A site built around β-strands poses a double chemical problem. Its backbone amides and carbonyls need hydrogen-bonding partners in the proper register, while the nonpolar side chains around them need to be covered by groups of matching shape. The target in this case, an ATP-dependent endonuclease from Planctomycetia, presented such a site to a 68-residue minibinder.

The target sequence, possibly a single domain of the enzyme: MKTISGVLATEDAPDLATLERAGRLLFVPLGGGDVVAHVGRFAPLQLPDFHLFDREIPPETERRELALRLVNARSGCRAVITTKRALENYLHPDCILEACGVELDQSDDRRHVPDAVARRLWEQQQKPIVWDDVPIRARRRLRDKAKRQLIHDAVSRMTPRLLRESDPHGEIRGWLTLIAELLGTPV

The starting binder: QNEYDDLDGVLIYLYHDDYDYDDDYYDEYDDDDGTATFYFNGKASDEAFEKFYKFIVKYLRKKKKKQQ

This is the structural model for those sequences.
Amino acid sequence: MKTISGVLATEDAPDLATLERAGRLLFVPLGGGDVVAHVGRFAPLQLPDFHLFDREIPPETERRELALRLVNARSGCRAVITTKRALENYLHPDCILEACGVELDQSDDRRHVPDAVARRLWEQQQKPIVWDDVPIRARRRLRDKAKRQLIHDAVSRMTPRLLRESDPHGEIRGWLTLIAELLGTPV
Amino acid sequence: QNEYDDLDGVLIYLYHDDYDYDDDYYDEYDDDDGTATFYFNGKASDEAFEKFYKFIVKYLRKKKKKQQ
Repeated sequence: MKTISGVLATEDAPDLATLERAGRLLFVPLGGGDVVAHVGRFAPLQLPDFHLFDREIPPETERRELALRLVNARSGCRAVITTKRALENYLHPDCILEACGVELDQSDDRRHVPDAVARRLWEQQQKPIVWDDVPIRARRRLRDKAKRQLIHDAVSRMTPRLLRESDPHGEIRGWLTLIAELLGTPV
Repeated sequence: QNEYDDLDGVLIYLYHDDYDYDDDYYDEYDDDDGTATFYFNGKASDEAFEKFYKFIVKYLRKKKKKQQ
């Protein structure tokens, strides 16, 4: 999220990493779990807050859409939900190929990108054990390695042009605009 | 009107799993530029949330004083 905002900063969108270092905002990375239970965790601080939900897949999608409505009903709060399954789905296939050596042949907005990358990396080793028979903990470790490659290596290769191709409706720019509004900075 | 009226800043909640940790944890980088990283594995304990709550208050108050 922070690195992608840096790519858009050349297009008059806020650079979130710079704003966090300046103390203008603070990231609260909640991950998965019971999202409805967490939307109000820091409400007693009475700070403006912005919530970004990965859409995921059903039935989790419906839980996140409920959480989205609960946040947006509160004054001084904004929430959005991704159109694609998760943030990694906004990474351009060319960036994933350069960073991970994996070709994702077609855009699939519902694909679990870390799993797809980890599976392809496993298959490239040509071992006799097929991916589905790899032990669950080993598959999880490979997914986490793929996540780190995506976050550090693929994200750093994103450009404004590649981002426009992977996010043609400008969702990420829209999210940054909402954050800027909460900061009191005109866009 | 409340004990947090002196706080200033925007909280950005990310419901995205960047790492797969077995337990909740947080990692506070102790520099005056105020970069901090917290990770929850989706099984957020009340203890982990309480520690993070105290960190948010401390961090934002520290940054506000430096803006003076």

All structures and changes in binding came from a prediction model and its scoring of the interface, not from experiments.

In the starting model, the binder's first strand, V10 to Y15, ran between two target strands, pairing with R24 to G31 on one side and P48 to D54 on the other. The binder's helix lay across target L26, F42 and L45, and its third strand met target P29 and L30. A script made each candidate by editing the template, meaning the best design up to that point.

## Candidate 1: L11G + F40S

Binder L11, in the first strand, rested against target V28 and L47 and made backbone hydrogen bonds to P48 and F50. Binder F40, in the third strand, covered target P29 and L30. Replacing both was predicted to impair binding, and the template stayed. No reliable pose emerged. Lost nonpolar surface and the flexibility of glycine were plausible causes, but the edits could not be judged separately.

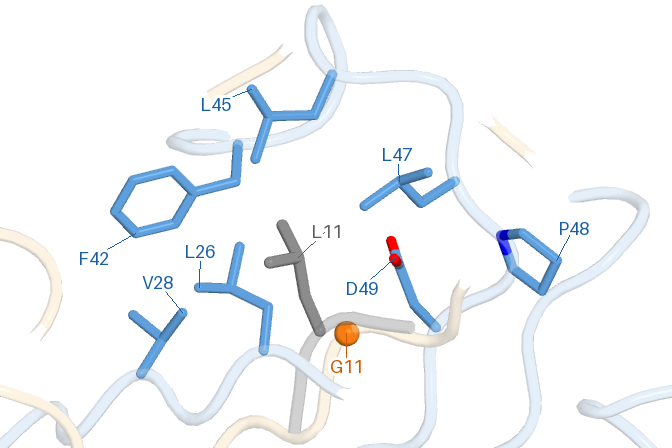
L11G near target V28, L47 and P48, with the old side chain gray, the new residue orange and target residues blue. Here and below, any dashes link polar atoms that lie close in one sampled model; only those that persist from model to model count as bonds in the text.

## Candidate 2: A36M + F52I

Binder A36, in the third strand, had no consistent partner, whereas F52 in the helix touched target V28 and F42. Computed binding was essentially unchanged, and neither edit was kept. M36 found no partner either, and I52 retained only target F42. Small gains and losses elsewhere may have balanced out.

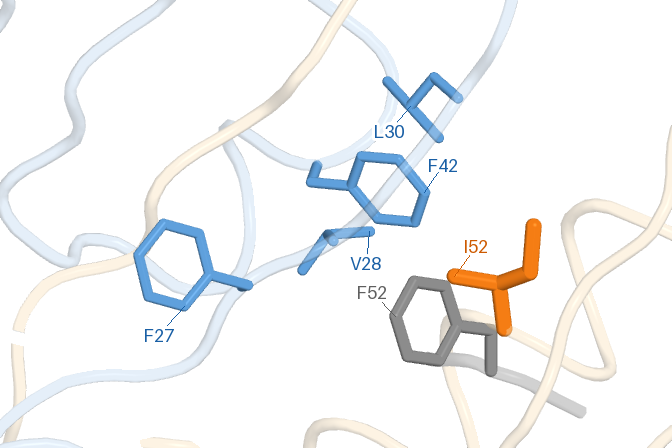
F52I beside target V28, L30 and F42.

## Candidate 3: Y13T + F49Y

The ring of binder Y13, in the first strand, lay among target V28, L30, F42, D49 and H51. From the helix, binder F49 reached target L30, H38, R41 and F42. The candidate came out behind in the prediction and was dropped. Its placement was uncertain. Threonine may have been too small and polar, or the added hydroxyl of Y49 hard to accommodate.

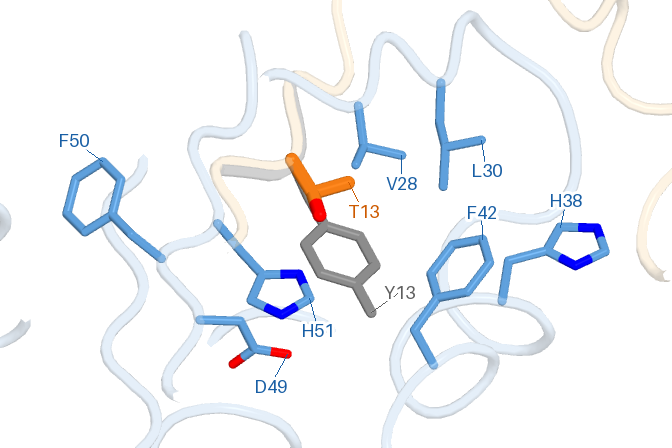
Y13T among target V28, L30, F42 and H51.

## Candidate 4: L11R + Y15I

Both edits fell in the binder's first strand, where L11 contacted target V28 and L47, and Y15 contacted target L30, V35, H51 and F53. The predicted effect was strongly negative, leaving the template in place. No dependable complex was obtained. Burying a charge among nonpolar groups is usually costly, and here it may have compounded the loss of an aromatic ring.

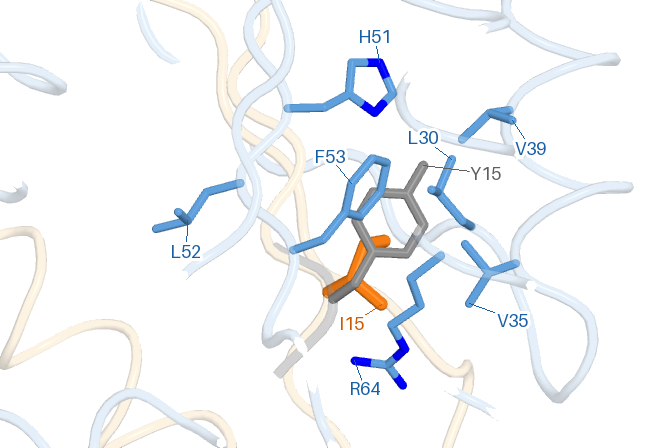
Y15I with target L30, V35, V39, H51 and F53.

## Candidate 5: H16A

Binder H16, in the loop after the first strand, hydrogen-bonded to target D54 and E88 and leaned on L87. With alanine there, computed binding went down, and the edit was discarded. The model gave no trustworthy pose. A methyl group cannot reproduce the hydrogen bonding or bulk of an imidazole, which probably mattered beside these acidic residues.

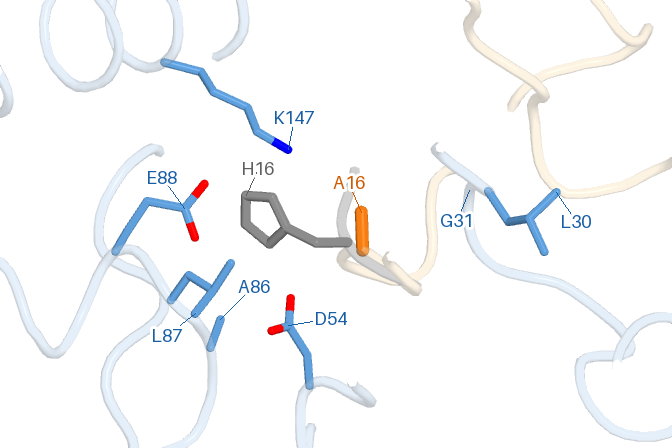
H16A near target D54, L87 and E88.

## Candidate 6: L11Y + Y53L

Tyrosine replaced binder L11 beside target V28 and L47, and leucine replaced the helix residue Y53, which lay against target F42 and L45. The pair was inferior by the score and was not retained. New contacts could not be assigned with confidence. The larger ring may have crowded the paired strands, although this comparison isolated neither edit.

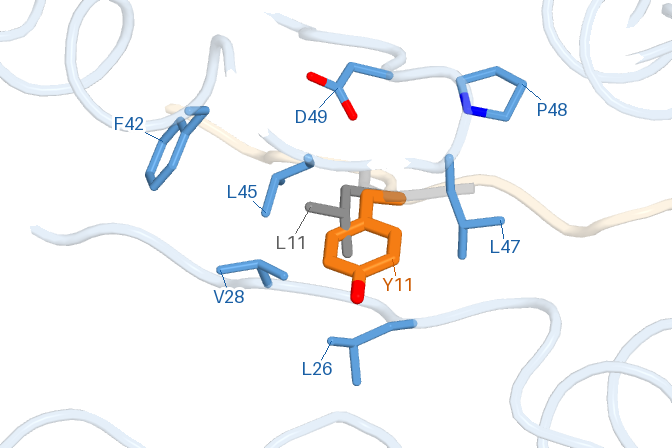
L11Y among target L26, V28, F42 and L47.

## Candidate 7: Y15I

Here Y15I was made alone. Besides touching target L30, V35 and F53, the tyrosine had both contacted and hydrogen-bonded to target H51. The edit was predicted to impair binding and was set aside. The pose was unresolved, but isoleucine presumably lacked the necessary reach and polar tip. The larger loss in candidate 4 suggested that L11R had done additional harm there.

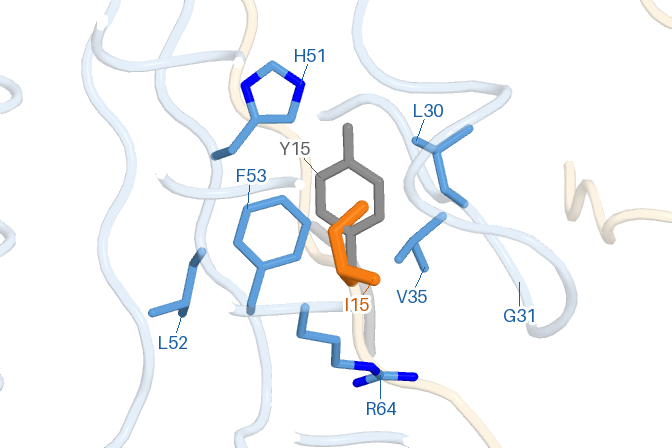
Y15I beside target L30, V35, H51 and F53.

## Candidate 8: L11V + A44R

Binder L11, next to target V28 and L47, was shortened, and the loop residue A44, which only grazed target H38, became arginine. The predicted effect was negative, so the starting design remained the template. The binder could not be placed reliably. Valine may have left a gap, or arginine may have been unwelcome near target H38 and R41.

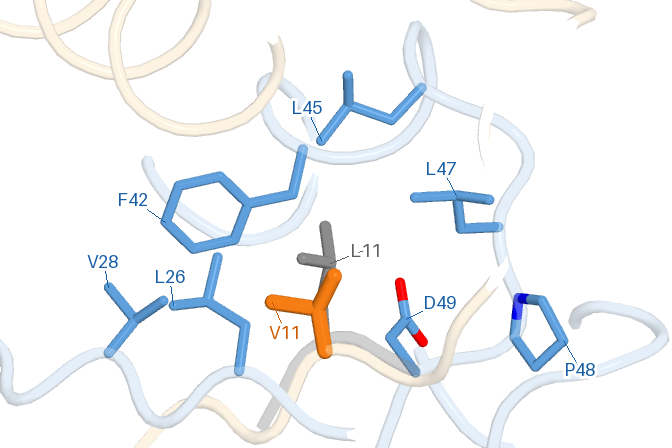
L11V near target V28, F42 and L47.

## Candidate 9: G34A

Binder G34, in the third strand, made only glancing contact with target E20. The candidate came out about level in the prediction and was not adopted. A34 had no persistent partner, and binder F38 lost its contact with target P29. The position appeared peripheral to recognition.

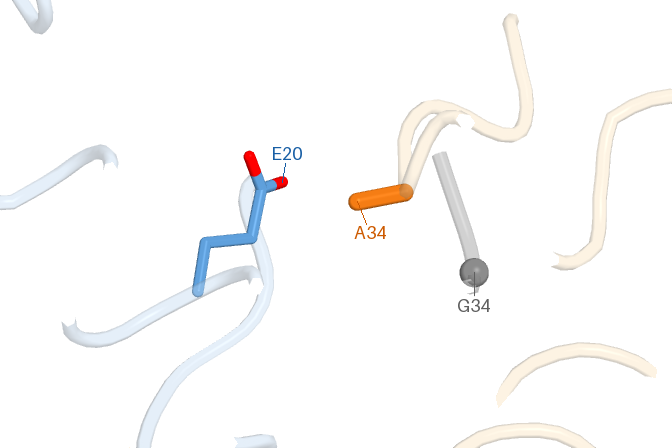
G34A near target E20, with the old binder laid onto the new pose.

## Candidate 10: F55K

Binder F55, in the helix, rested on target L26. With lysine in its place, computed binding went up sharply, and this candidate became the template.

K55 made no lasting contact with the target. Elsewhere, binder L7 gained target L47, binder L11 exchanged target V28 for F42, and binder I12 gained target F50. Binder L14 lost its contact with target F27 and its backbone hydrogen bond to G31. These mixed changes did not readily explain so large an effect. Lysine, which suits an exposed helix face, may have let the binder settle differently.

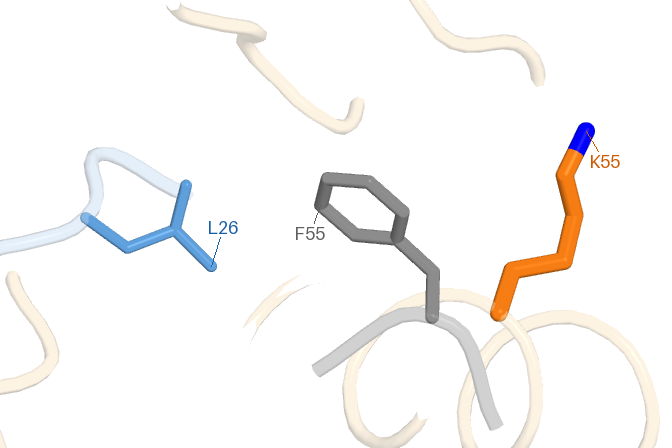
F55K beside target L26.

## Candidate 11: F49S

In the new template, binder F49 lay against target R41 and F42. The serine variant fell far behind in the prediction and was rejected. No credible pose remained. A small polar side chain probably could not replace a ring that helped seat the binder's helix against the target's.

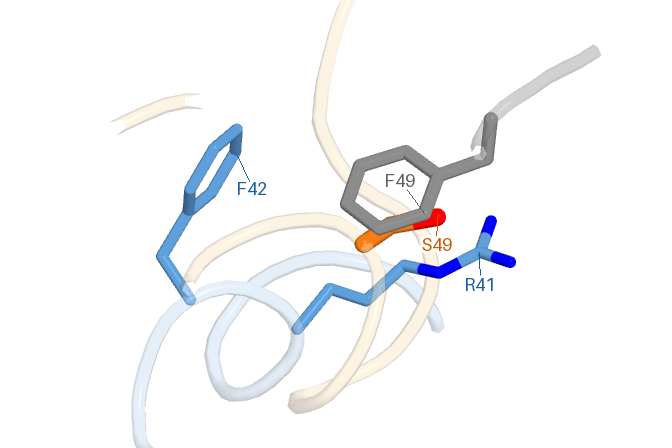
F49S near target R41 and F42, with the variant laid onto the earlier design's pose.

## Candidate 12: F40Y + K63Y

Binder F40 now made backbone hydrogen bonds to target P29 and G31 while touching L30. Binder K63, late in the helix, hydrogen-bonded to the backbone of target R21 and touched G23. The edits were predicted to impair binding and were not kept. Y40 preserved the contacts of F40, but Y63 lost the hydrogen bond. Among other shifts, binder L11 parted from target F42. Either loss might have contributed.

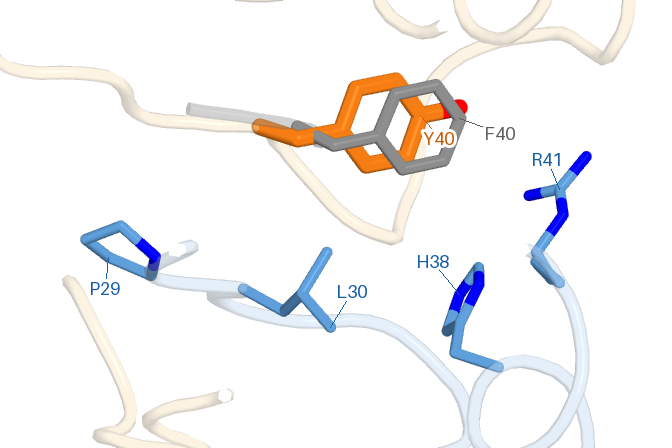
F40Y with target P29, L30, H38 and R41.

## Candidate 13: A36V + I56V

Binder A36 only brushed target E20 and L26, while I56 in the helix spanned target L26, V28 and F42. Computed binding went down, and the template stood. V36 remained marginal, and V56 reached only target F42. Poorer coverage of the target strand was a likely reason, though I56V was not tested alone.

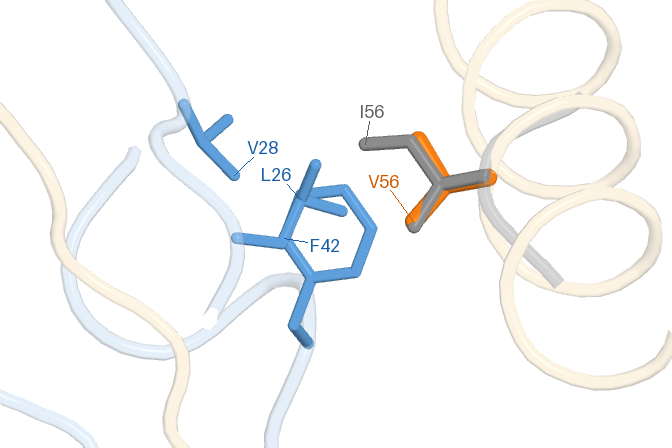
I56V among target L26, V28 and F42.

## Candidate 14: F38L

Binder F38, in the third strand, contacted target L26 in this template. The predicted effect of leucine was about neutral, and phenylalanine was retained. L38 made the same contact, suggesting that a nonpolar side chain sufficed here without being aromatic.

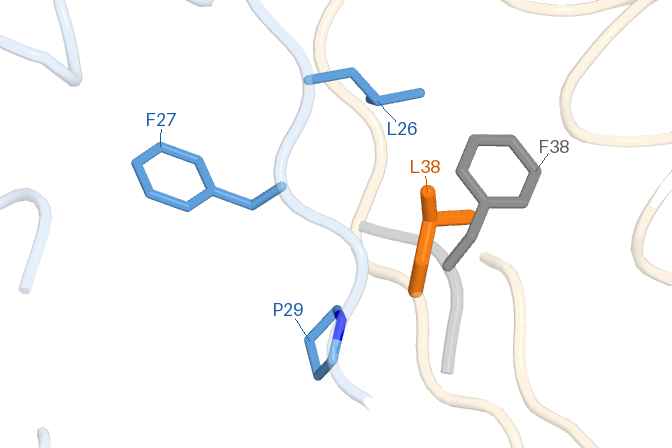
F38L beside target L26, F27 and P29.

## Candidate 15: Y53N + K63Y

Both edits lay in the binder's helix, where Y53 covered target F42 and L45, and K63 engaged target R21 and G23. The candidate was markedly inferior by the score and was discarded.

N53 kept target L45 and hydrogen-bonded to the backbone of R41, while Y63 bonded to the backbones of target R21 and A22. However, target F42 lost contact with binder positions 11, 53 and 56. The added polar contacts apparently did not compensate for uncovering that ring, although the share due to each edit was unknown.

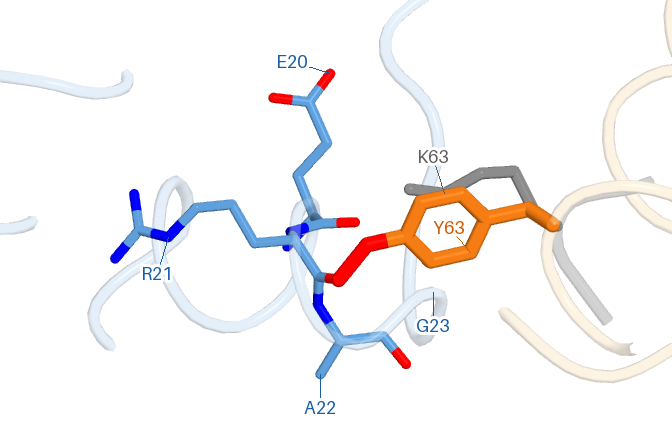
K63Y near target R21, A22 and G23.

## Candidate 16: Y13I + Y53L

Two binder tyrosines became aliphatic: Y13, which touched target V28, L30, F42, D49 and H51, and Y53, which touched target F42 and L45. The pair was predicted to improve binding greatly and joined F55K in the template.

I13 kept the backbone hydrogen bonds to target F50 and L52 and every neighbor except D49, which binder L11 picked up. L53 retained both partners. Among other changes, binder L7 gained target L45, and binder I56 lost target F42. Isoleucine favors strands and leucine favors helices, so each may have supported its own backbone while removing a hydroxyl from nonpolar surroundings. Neither could be credited alone, and Y53L had also appeared in the unfavorable candidate 6, with another partner and template.

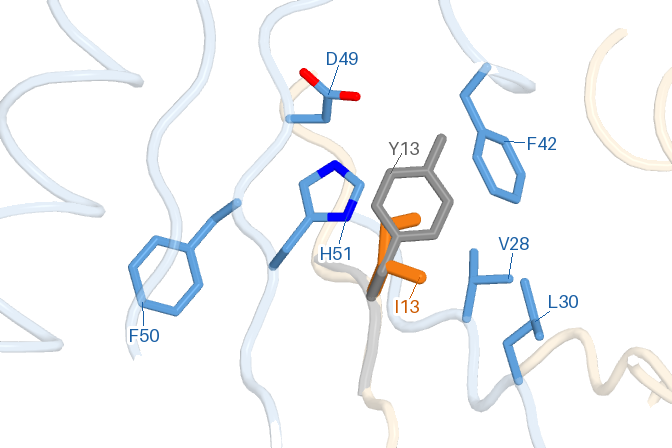
Y13I among target V28, L30, F42 and H51.

## What the site favored

The best design carried Y13I + Y53L + F55K and came out far ahead of the start in the prediction.

Its sequence: QNEYDDLDGVLIILYHDDYDYDDDYYDEYDDDDGTATFYFNGKASDEAFEKFLKKIVKYLRKKKKKQQ

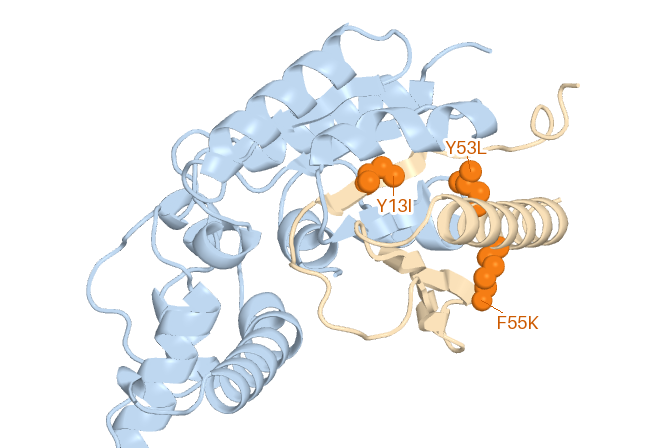
The final complex, with the target pale blue, the binder pale orange and the side chains changed by Y13I + Y53L + F55K as orange spheres.

The predictions favored a binder strand hydrogen-bonded along both edges, with aliphatic side chains from V10 through L14. Leucine suited position 11, where every candidate with a replacement fell behind, though always alongside a second edit. Position 13 accepted nonpolar isoleucine, whereas the candidate with threonine lost ground. At the strand's end, single edits supported keeping binder Y15 and H16, rings that combined packing with hydrogen bonds to target H51, D54 and E88.

On the binder's helix, the predictions favored nonpolar cover for target L26, V28, F42 and L45, supplied by F49, F52, L53 and I56. Polar contacts flanked this patch, joining binder D46 to target R41 and binder K63 to the backbone of target R21. At binder position 55, lysine without a steady partner was preferred to phenylalanine with one, while positions 34 and 38 tolerated conservative edits. The changes to avoid, by these predictions, were a charge at binder position 11, small polar residues facing target F42, and removal of the rings at binder positions 15 and 16.